The antibody Fv covered a mixed surface on a phage head-tail joining protein from Oscillospiraceae, comprising several strands, their neighbouring loops and a short helix. Outcomes and structures alike came from computation, not measurement.

Target sequence: MSIMSNMQRVSLLRNVPIRSPTTGAVEQHLQSVGSIDMAIYQDDTLRISQTVQGDVTSHIGISAETAAKTDDVIVCADNRQYKVCTMPVGGRYKMVRLKELTGSDG

Starting Fv: VH: EVQLVESGGGLVQPGGSLRLSCAASGFSISSSLIHWVRQAPGKGLEWVGWILPGIDETDYADSVKGRFTISADTSKNTAYLQMNSLRAEDTAVYYCARGFSAFAYWGQGTLVTVSS VL: DIQMTQSPSSLSASVGDRVTITCRASQDVSSYLAWYQQKPGKAPKLLIYSASSLQSGVPSRFSGSGSGTDFTLTISSLQPEDFATYYCQQSYSYRYTFGQGTKVEIK

The predicted pose of the binder on its target:
Amino acid sequence: MSIMSNMQRVSLLRNVPIRSPTTGAVEQHLQSVGSIDMAIYQDDTLRISQTVQGDVTSHIGISAETAAKTDDVIVCADNRQYKVCTMPVGGRYKMVRLKELTGSDG
Amino acid sequence: EVQLVESGGGLVQPGGSLRLSCAASGFSISSSLIHWVRQAPGKGLEWVGWILPGIDETDYADSVKGRFTISADTSKNTAYLQMNSLRAEDTAVYYCARGFSAFAYWGQGTLVTVSS
Amino acid sequence: DIQMTQSPSSLSASVGDRVTITCRASQDVSSYLAWYQQKPGKAPKLLIYSASSLQSGVPSRFSGSGSGTDFTLTISSLQPEDFATYYCQQSYSYRYTFGQGTKVEIK
Repeated sequence: MSIMSNMQRVSLLRNVPIRSPTTGAVEQHLQSVGSIDMAIYQDDTLRISQTVQGDVTSHIGISAETAAKTDDVIVCADNRQYKVCTMPVGGRYKMVRLKELTGSDG
Repeated sequence: EVQLVESGGGLVQPGGSLRLSCAASGFSISSSLIHWVRQAPGKGLEWVGWILPGIDETDYADSVKGRFTISADTSKNTAYLQMNSLRAEDTAVYYCARGFSAFAYWGQGTLVTVSS
Repeated sequence: DIQMTQSPSSLSASVGDRVTITCRASQDVSSYLAWYQQKPGKAPKLLIYSASSLQSGVPSRFSGSGSGTDFTLTISSLQPEDFATYYCQQSYSYRYTFGQGTKVEIK
């Protein structure tokens, strides 16, 4: 499979402070802050069956765009989700390390 | 079973050219970061460069940039290292390796000797 | 590029000794550091990835620690088969640089 076959438009969600209209309290809410094109690859160091309990990143995101930030959530069209673990690094194509989110984090 | 096999090493004169091959099996190189790493006799490991075959993106160590070119043929599941303008200090065992975070898979290496 | 400096360059130790090798990065590499073992005539073998994660098939006497710029590989009880050269490598920048190596000799 080529990287271009994995290139897809993904949504970026970020925790932003929002004042609750009902309580007046400032709450952190995941909000869409945009979309970027990203190819997502499994990190070949890890076994496919590795669980979500590890702190080791499971995937690499590759994009020419730099909008992703640490702690953003990447949402794919198929609803797979990834936490961004590093700021983008690299030349023309930037790489970010990702941890796949399963079940409890949405 | 993941395997990487280098070939194409040999004796070459300074200023000459040589092409190395890295044949992969057990995985697709189009979904991987493929590296060349060299080791001069009695010396440490030196990263030479990588290719990301799906977007034909490469990067190179400064010591070889402009002289070496990494390419891939995904239909043959093979990466290549084209070495031009060879110098005596390019004498080394050349390995190919796979990995984003660390290199868990290495080939056996192929020896390149640049000598008059 | 990020420079990786290992200490010591070589050491000699007895079977059963605790051996510590250090690696210092010229800038913060987070936890994106690997350790390799290489025996003469062989390709390097991955021991530790992500600073502290033990690669499958590697004996538990090997461990890694550290983050940021300072990292340590420890062999808790040196064995005769641990005669080798050890390399650290950062993967943070995707311009993959190795330390200069540490040669471990068994007395």

Numbering is sequential along each chain. Binder residues carry the prefix HC (heavy chain) or LC (light chain), and unprefixed residues belong to the target. Initially, CDR-H2 lay against I62, R92, Y93 and M95, CDR-H3 met Y41, D43 to T45, I60 and R97, and the light chain reached T45, V89 and R97, among others. Each mutant was compared with the template, the best design up to that point.

## Mutant 1

The predicted effect of HC S31->T + LC Y92->F on binding was neutral. HC 31 only grazed Y41 before and after, as LC 92 did V89 and R97. Such marginal positions apparently tolerated adding a methyl or removing a hydroxyl.

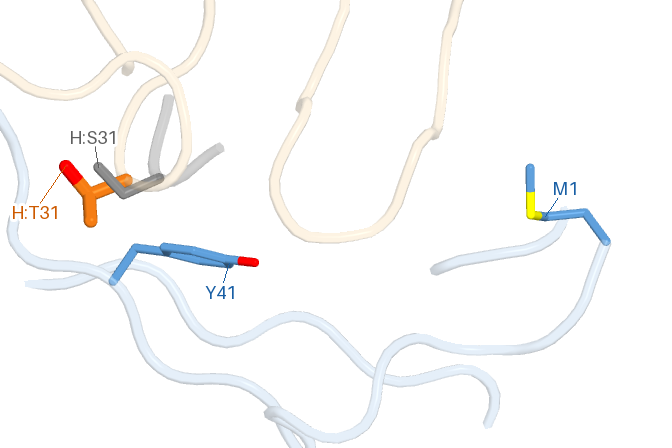
HC S31->T beside M1 and Y41, with the old side chain gray, the new one orange and target residues blue. Throughout, dashed lines are the polar contacts of just the one model drawn; some don't hold up in repeat predictions, and the text doesn't count them.

## Mutant 2

The HC S32->T + HC P53->A mutant was expected to bind more strongly, and became the template. HC S32 had merely brushed Y41 and D44, whereas threonine hydrogen-bonded to D44, its methyl perhaps orienting the hydroxyl. HC 53 made no steady contact in either form, although removing proline could have relaxed CDR-H2.

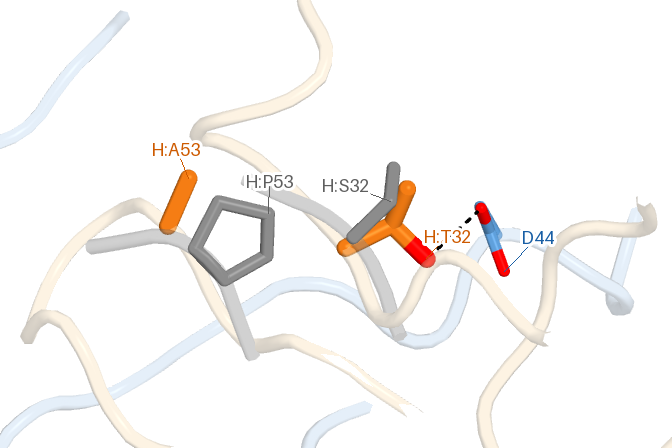
HC S32->T + HC P53->A, shown with D44.

## Mutant 3

With HC L52->R + LC S53->M, predicted binding ranked far below the template. Leucine had rested on Y41 and I62; arginine left Y41, kept I62 and reached Y93. LC M53 gained packing on V56, but the HC E57 salt bridge to R92 disappeared, and HC F100 lost Y41 and D43. A long, charged side chain probably suited this hydrophobic patch poorly.

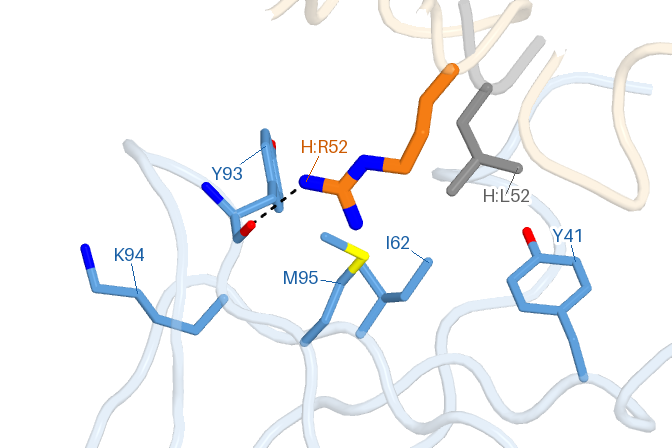
HC L52->R among Y41, I62, Y93 and M95.

## Mutant 4

HC F100->L + LC Y32->L would probably have compromised binding severely. No reliable pose emerged, so new contacts could not be assessed. The mutations removed rings that had lain against Y41, D43 and I60 (HC F100) and against T86 and R97 (LC Y32).

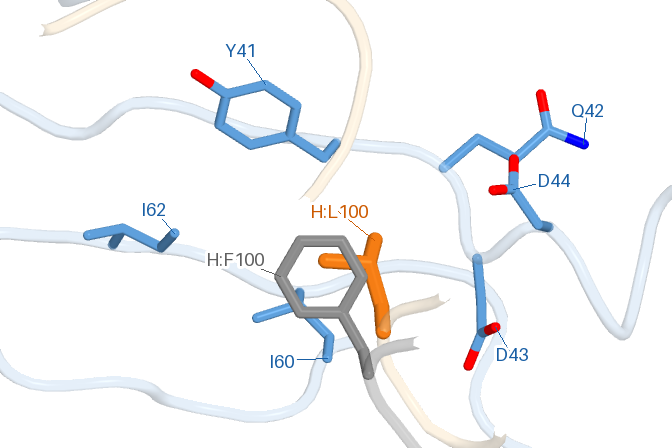
HC F100->L with Y41, D43, I60 and I62.

## Mutant 5

Predicted affinity after HC I55->L + HC E57->Y stood above that of the template, and both mutations were carried forward. HC L55 added M7 and I62 to the existing Y93 contact. HC Y57 gave up the salt bridge with R92, but packed against R92, Y93 and M95 and hydrogen-bonded to the backbone of G91 and Y93. Broader packing and backbone recognition seemingly outweighed the charge pair.

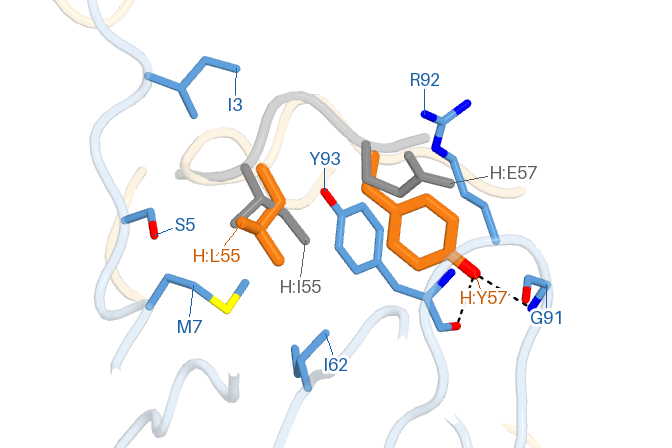
HC I55->L + HC E57->Y with M7, I62 and G91 to Y93.

## Mutant 6

HC W50->K + HC S101->V had a strongly negative effect on modelled binding. Tryptophan had covered M95, while lysine found no steady partner. HC V101 leaned on R97 but, lacking a hydroxyl, lost the hydrogen bond to D43. The pose moved, and HC T32 and HC Y57 also lost hydrogen bonds.

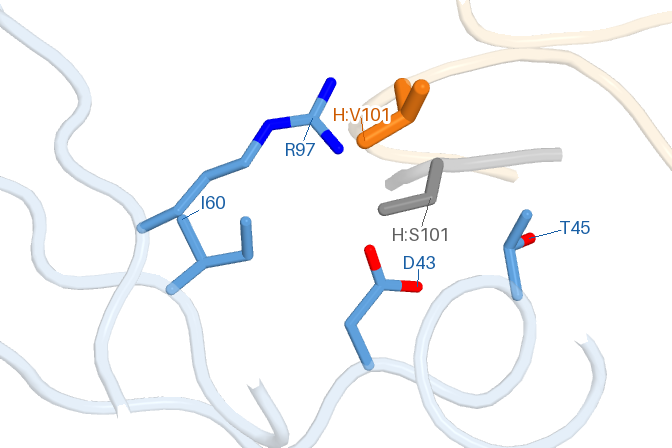
HC S101->V with D43, T45, I60 and R97.

## Mutant 7

The HC G54->I + HC L55->V mutant was predicted to bind much more weakly. HC I54 packed on I3, which glycine had only skimmed, while the shorter HC V55 kept Y93 but lost M7 and I62. HC Y57 also left M95. Branched side chains may have distorted this part of CDR-H2.

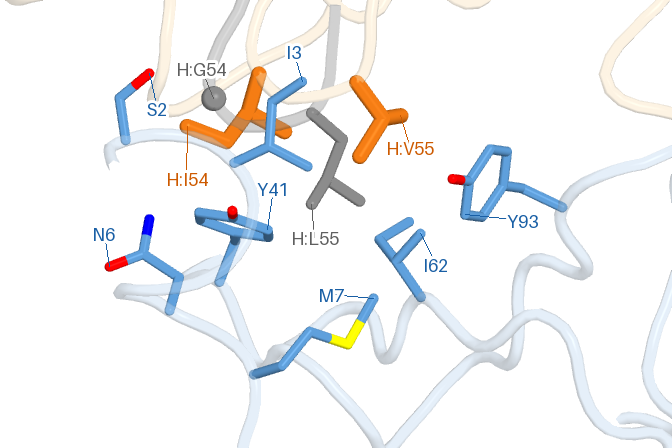
HC G54->I + HC L55->V with I3, M7, I62 and Y93.

## Mutant 8

LC Y32->E + LC Y94->V placed the binder far below the template in predicted binding. LC E32 formed a salt bridge with R97 but lost T86, and LC V94 retained M95 while losing V89 and R97. Heavy-chain contacts with I62, G91 and M95 also lapsed. The new charge pair apparently could not replace two rings lying against the arginine.

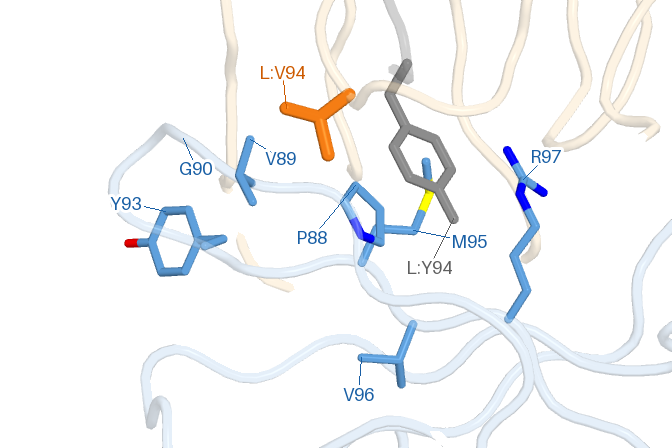
LC Y94->V with V89, M95 and R97.

## Mutant 9

LC Y49->N + LC L54->Y would probably have left binding about unchanged, so the template was retained. The framework residue LC 49 went from packing on T45 to barely reaching it, while LC Y54 newly brushed R47, I48 and S49. Losing the hydrogen bond from HC T32 to D44 brought no evident net penalty.

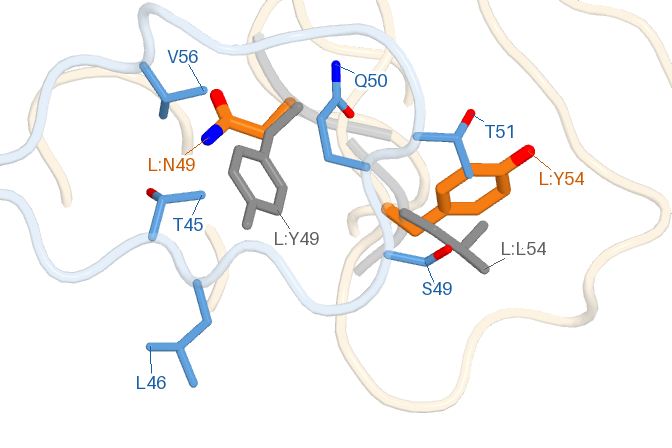
LC Y49->N + LC L54->Y with T45, L46, S49 and V56.

## Mutant 10

Computed affinity after HC L52->I + HC G54->R fell below that of the template. HC I52 only grazed Y41, on which leucine had packed, and HC R54 reached N6. Neighbouring contacts with I62 and M95 were lost. Again, enlarging the glycine may have disturbed the loop, although the altered branching at HC 52 could equally have contributed.

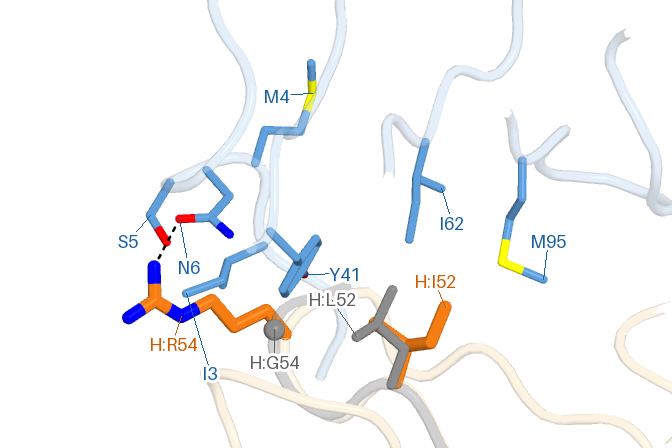
HC L52->I + HC G54->R with N6, Y41, I62 and M95.

## Mutant 11

The effect of HC L55->A + LC Y94->S on binding was predicted to be neutral, and neither mutation was kept. Alanine surrendered M7, I62 and Y93. LC S94 lost R97, but in a shifted pose it hydrogen-bonded to the backbone of V89 and Y93 and packed on K94 and M95. This rearrangement may have offset the loss of two large side chains.

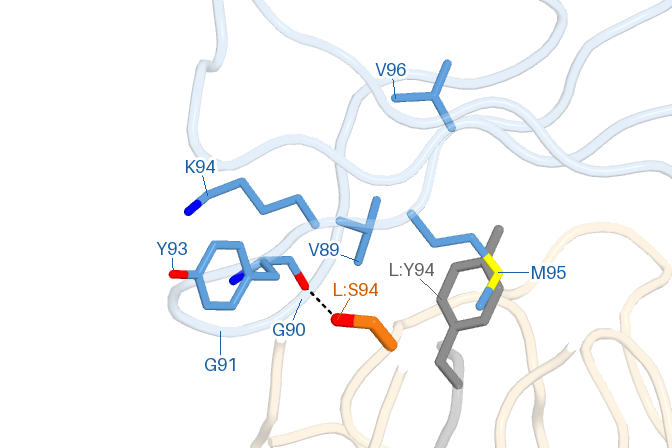
LC Y94->S with V89, Y93, K94 and M95.

## Mutant 12

Much weaker binding was expected of the HC L33->D + HC S101->R mutant. The complex could not be modelled with confidence. HC L33 had made no steady contact, whereas HC S101 had hydrogen-bonded to D43. Arginine may have been too large there, or repelled by R97, and the aspartate may have added its own cost.

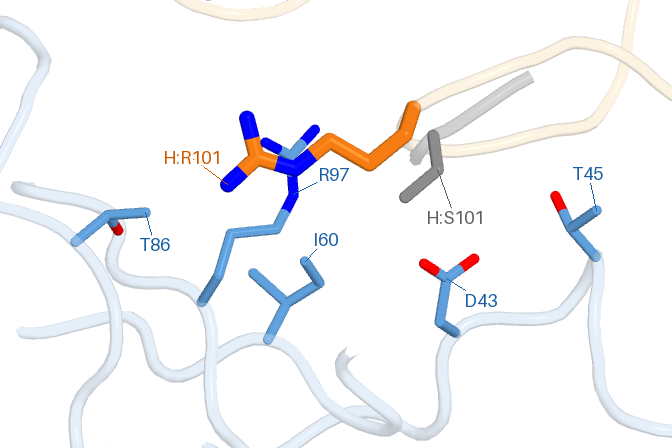
HC S101->R laid onto the template's pose, with D43, I60 and R97.

## Mutant 13

With LC Y92->M + LC Y94->D, the binder likely ranked below the template. LC 92 remained marginal, while LC D94 kept M95 but lost V89 and R97. The pose shifted and the hydrogen bond from LC S91 to R97 broke. Unlike serine, aspartate gained no backbone bonds, and its charge probably suited M95 poorly.

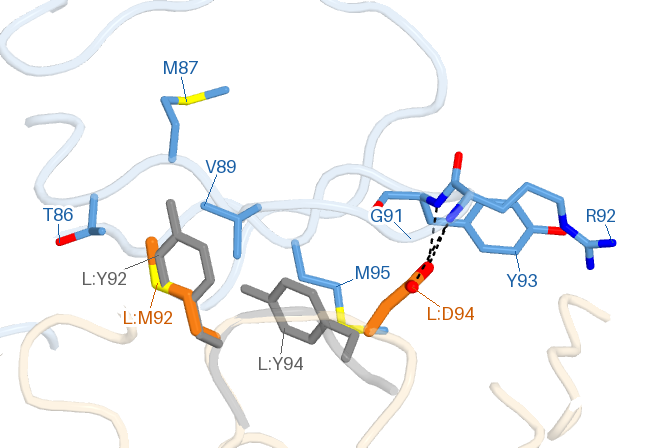
LC Y92->M + LC Y94->D with V89, Y93 and M95, the template laid onto the new pose.

## Mutant 14

HC A102->L + LC Q55->Y was predicted to improve binding, and this mutant became the template. HC A102 had offered a backbone hydrogen bond to T45; leucine instead packed along the helix on D44, T45 and I48. LC 55, previously without a steady partner, also met I48. HC S31 gained a hydrogen bond to R47, while HC T32 lost its bond to D44. Covering the hydrophobic I48 from both chains plausibly explained the gain.

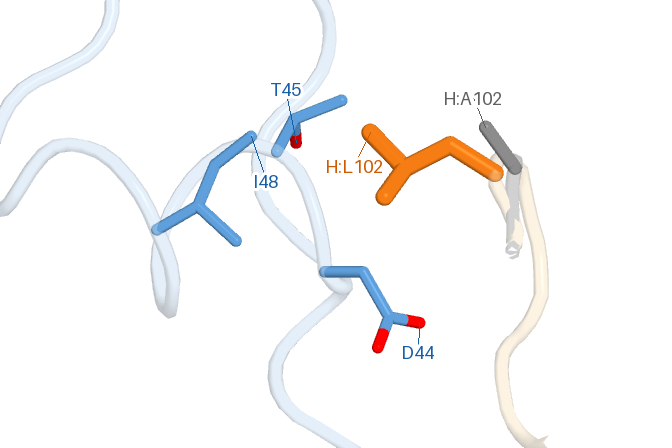
HC A102->L with D44, T45 and I48.

## Mutant 15

Modelled affinity after HC L52->Y + LC Y94->M stood far below that of the template. HC Y52 kept Y41 and added a hydrogen bond to it. LC M94, however, abandoned V89 and R97 for I62, Y93 and K94, retaining M95. The pose shifted, parting HC W50 from M95 and HC L55 from I62. The new contacts evidently failed to compensate.

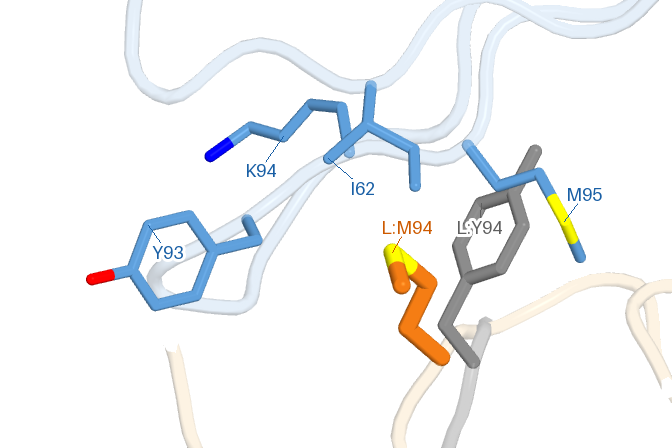
LC Y94->M with I62, Y93, K94 and M95, the template laid onto the new pose.

## Mutant 16

HC F27->W + HC F100->L had a negative effect on predicted binding. HC 27 lost only a glancing contact with R47. Phenylalanine at HC 100 had spanned Y41, I60 and I62, with a backbone hydrogen bond to D44, whereas leucine packed only on D43 and I60. Consistent with mutant 4, leucine seemed too small to replace the ring.

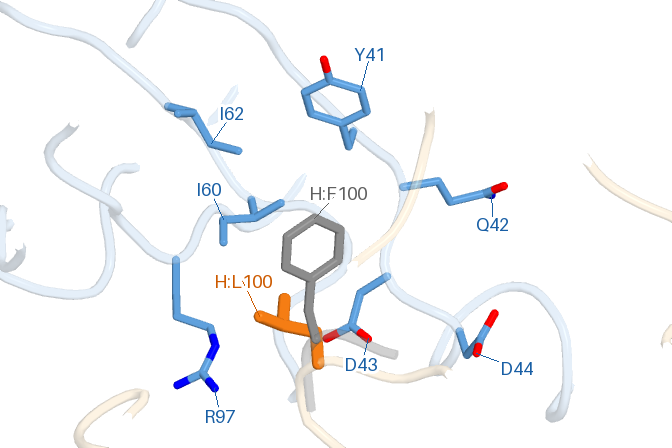
HC F100->L with Y41, D43, D44, I60 and I62.

## Mutant 17

The HC F100->Y + HC S101->L mutant was predicted to bind far more weakly. HC Y100 retained only I60, and HC L101 exchanged hydrogen bonds to D43 and R97 for packing on R97. Every replacement of this serine had accompanied a large decline, suggesting a need for a small hydroxyl, although none was tested alone.

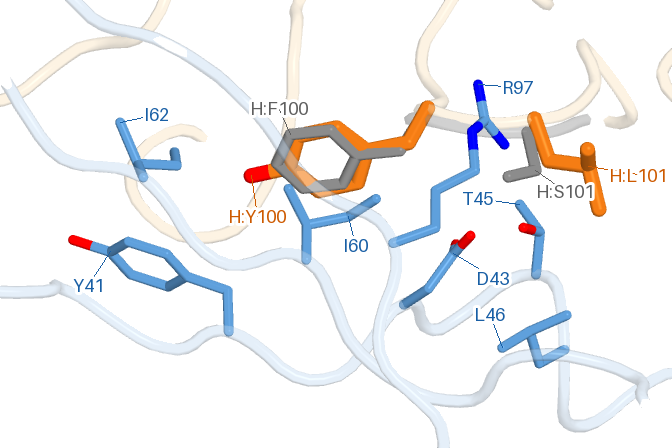
HC F100->Y + HC S101->L with Y41, D43, I60, I62 and R97.

## The final design and the target's preferences

The best design was mutant 14, whose predicted binding far exceeded that of the starting Fv, with a confidently modelled interface. It carried HC S32->T + HC P53->A + HC I55->L + HC E57->Y + HC A102->L + LC Q55->Y.

Final Fv: VH: EVQLVESGGGLVQPGGSLRLSCAASGFSISSTLIHWVRQAPGKGLEWVGWILAGLDYTDYADSVKGRFTISADTSKNTAYLQMNSLRAEDTAVYYCARGFSLFAYWGQGTLVTVSS VL: DIQMTQSPSSLSASVGDRVTITCRASQDVSSYLAWYQQKPGKAPKLLIYSASSLYSGVPSRFSGSGSGTDFTLTISSLQPEDFATYYCQQSYSYRYTFGQGTKVEIK

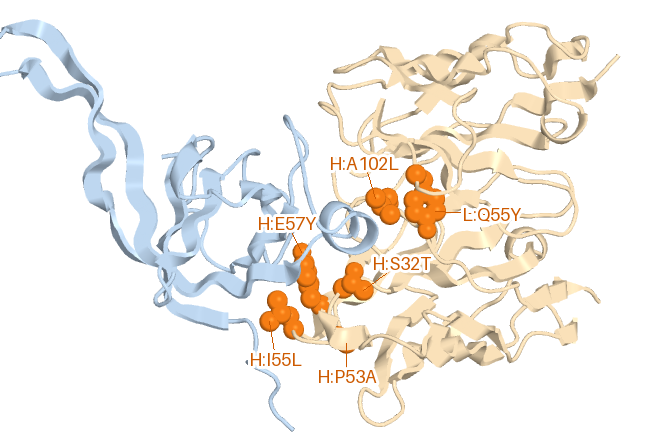
The final complex, with the target pale blue, the binder pale orange and the mutated side chains as orange spheres.

Because mutations came in pairs, individual preferences remained inferences. At the centre, the predictions favored phenylalanine at HC 100 over Y41, I60 and I62, and a small hydroxyl at HC 101 between D43 and R97. They favored leucine at HC 52 against Y41, tryptophan at HC 50 on M95, and tyrosines at LC 32 and LC 94 against R97. Gains came with threonine at HC 32 plus alanine at HC 53, with leucine at HC 55 plus tyrosine at HC 57 along the G91 to Y93 loop, and with leucine at HC 102 plus tyrosine at LC 55 over I48.

The predictions disfavored larger residues at HC 54 and HC 101, replacing the ring at HC 100, and new charges at the hydrophobic contacts. Smaller residues at HC 55 and LC 94 were tolerated only as the alanine and serine pair, in a shifted pose. Overall, the models favored broad packing and well-placed hydrogen bonds over added charge.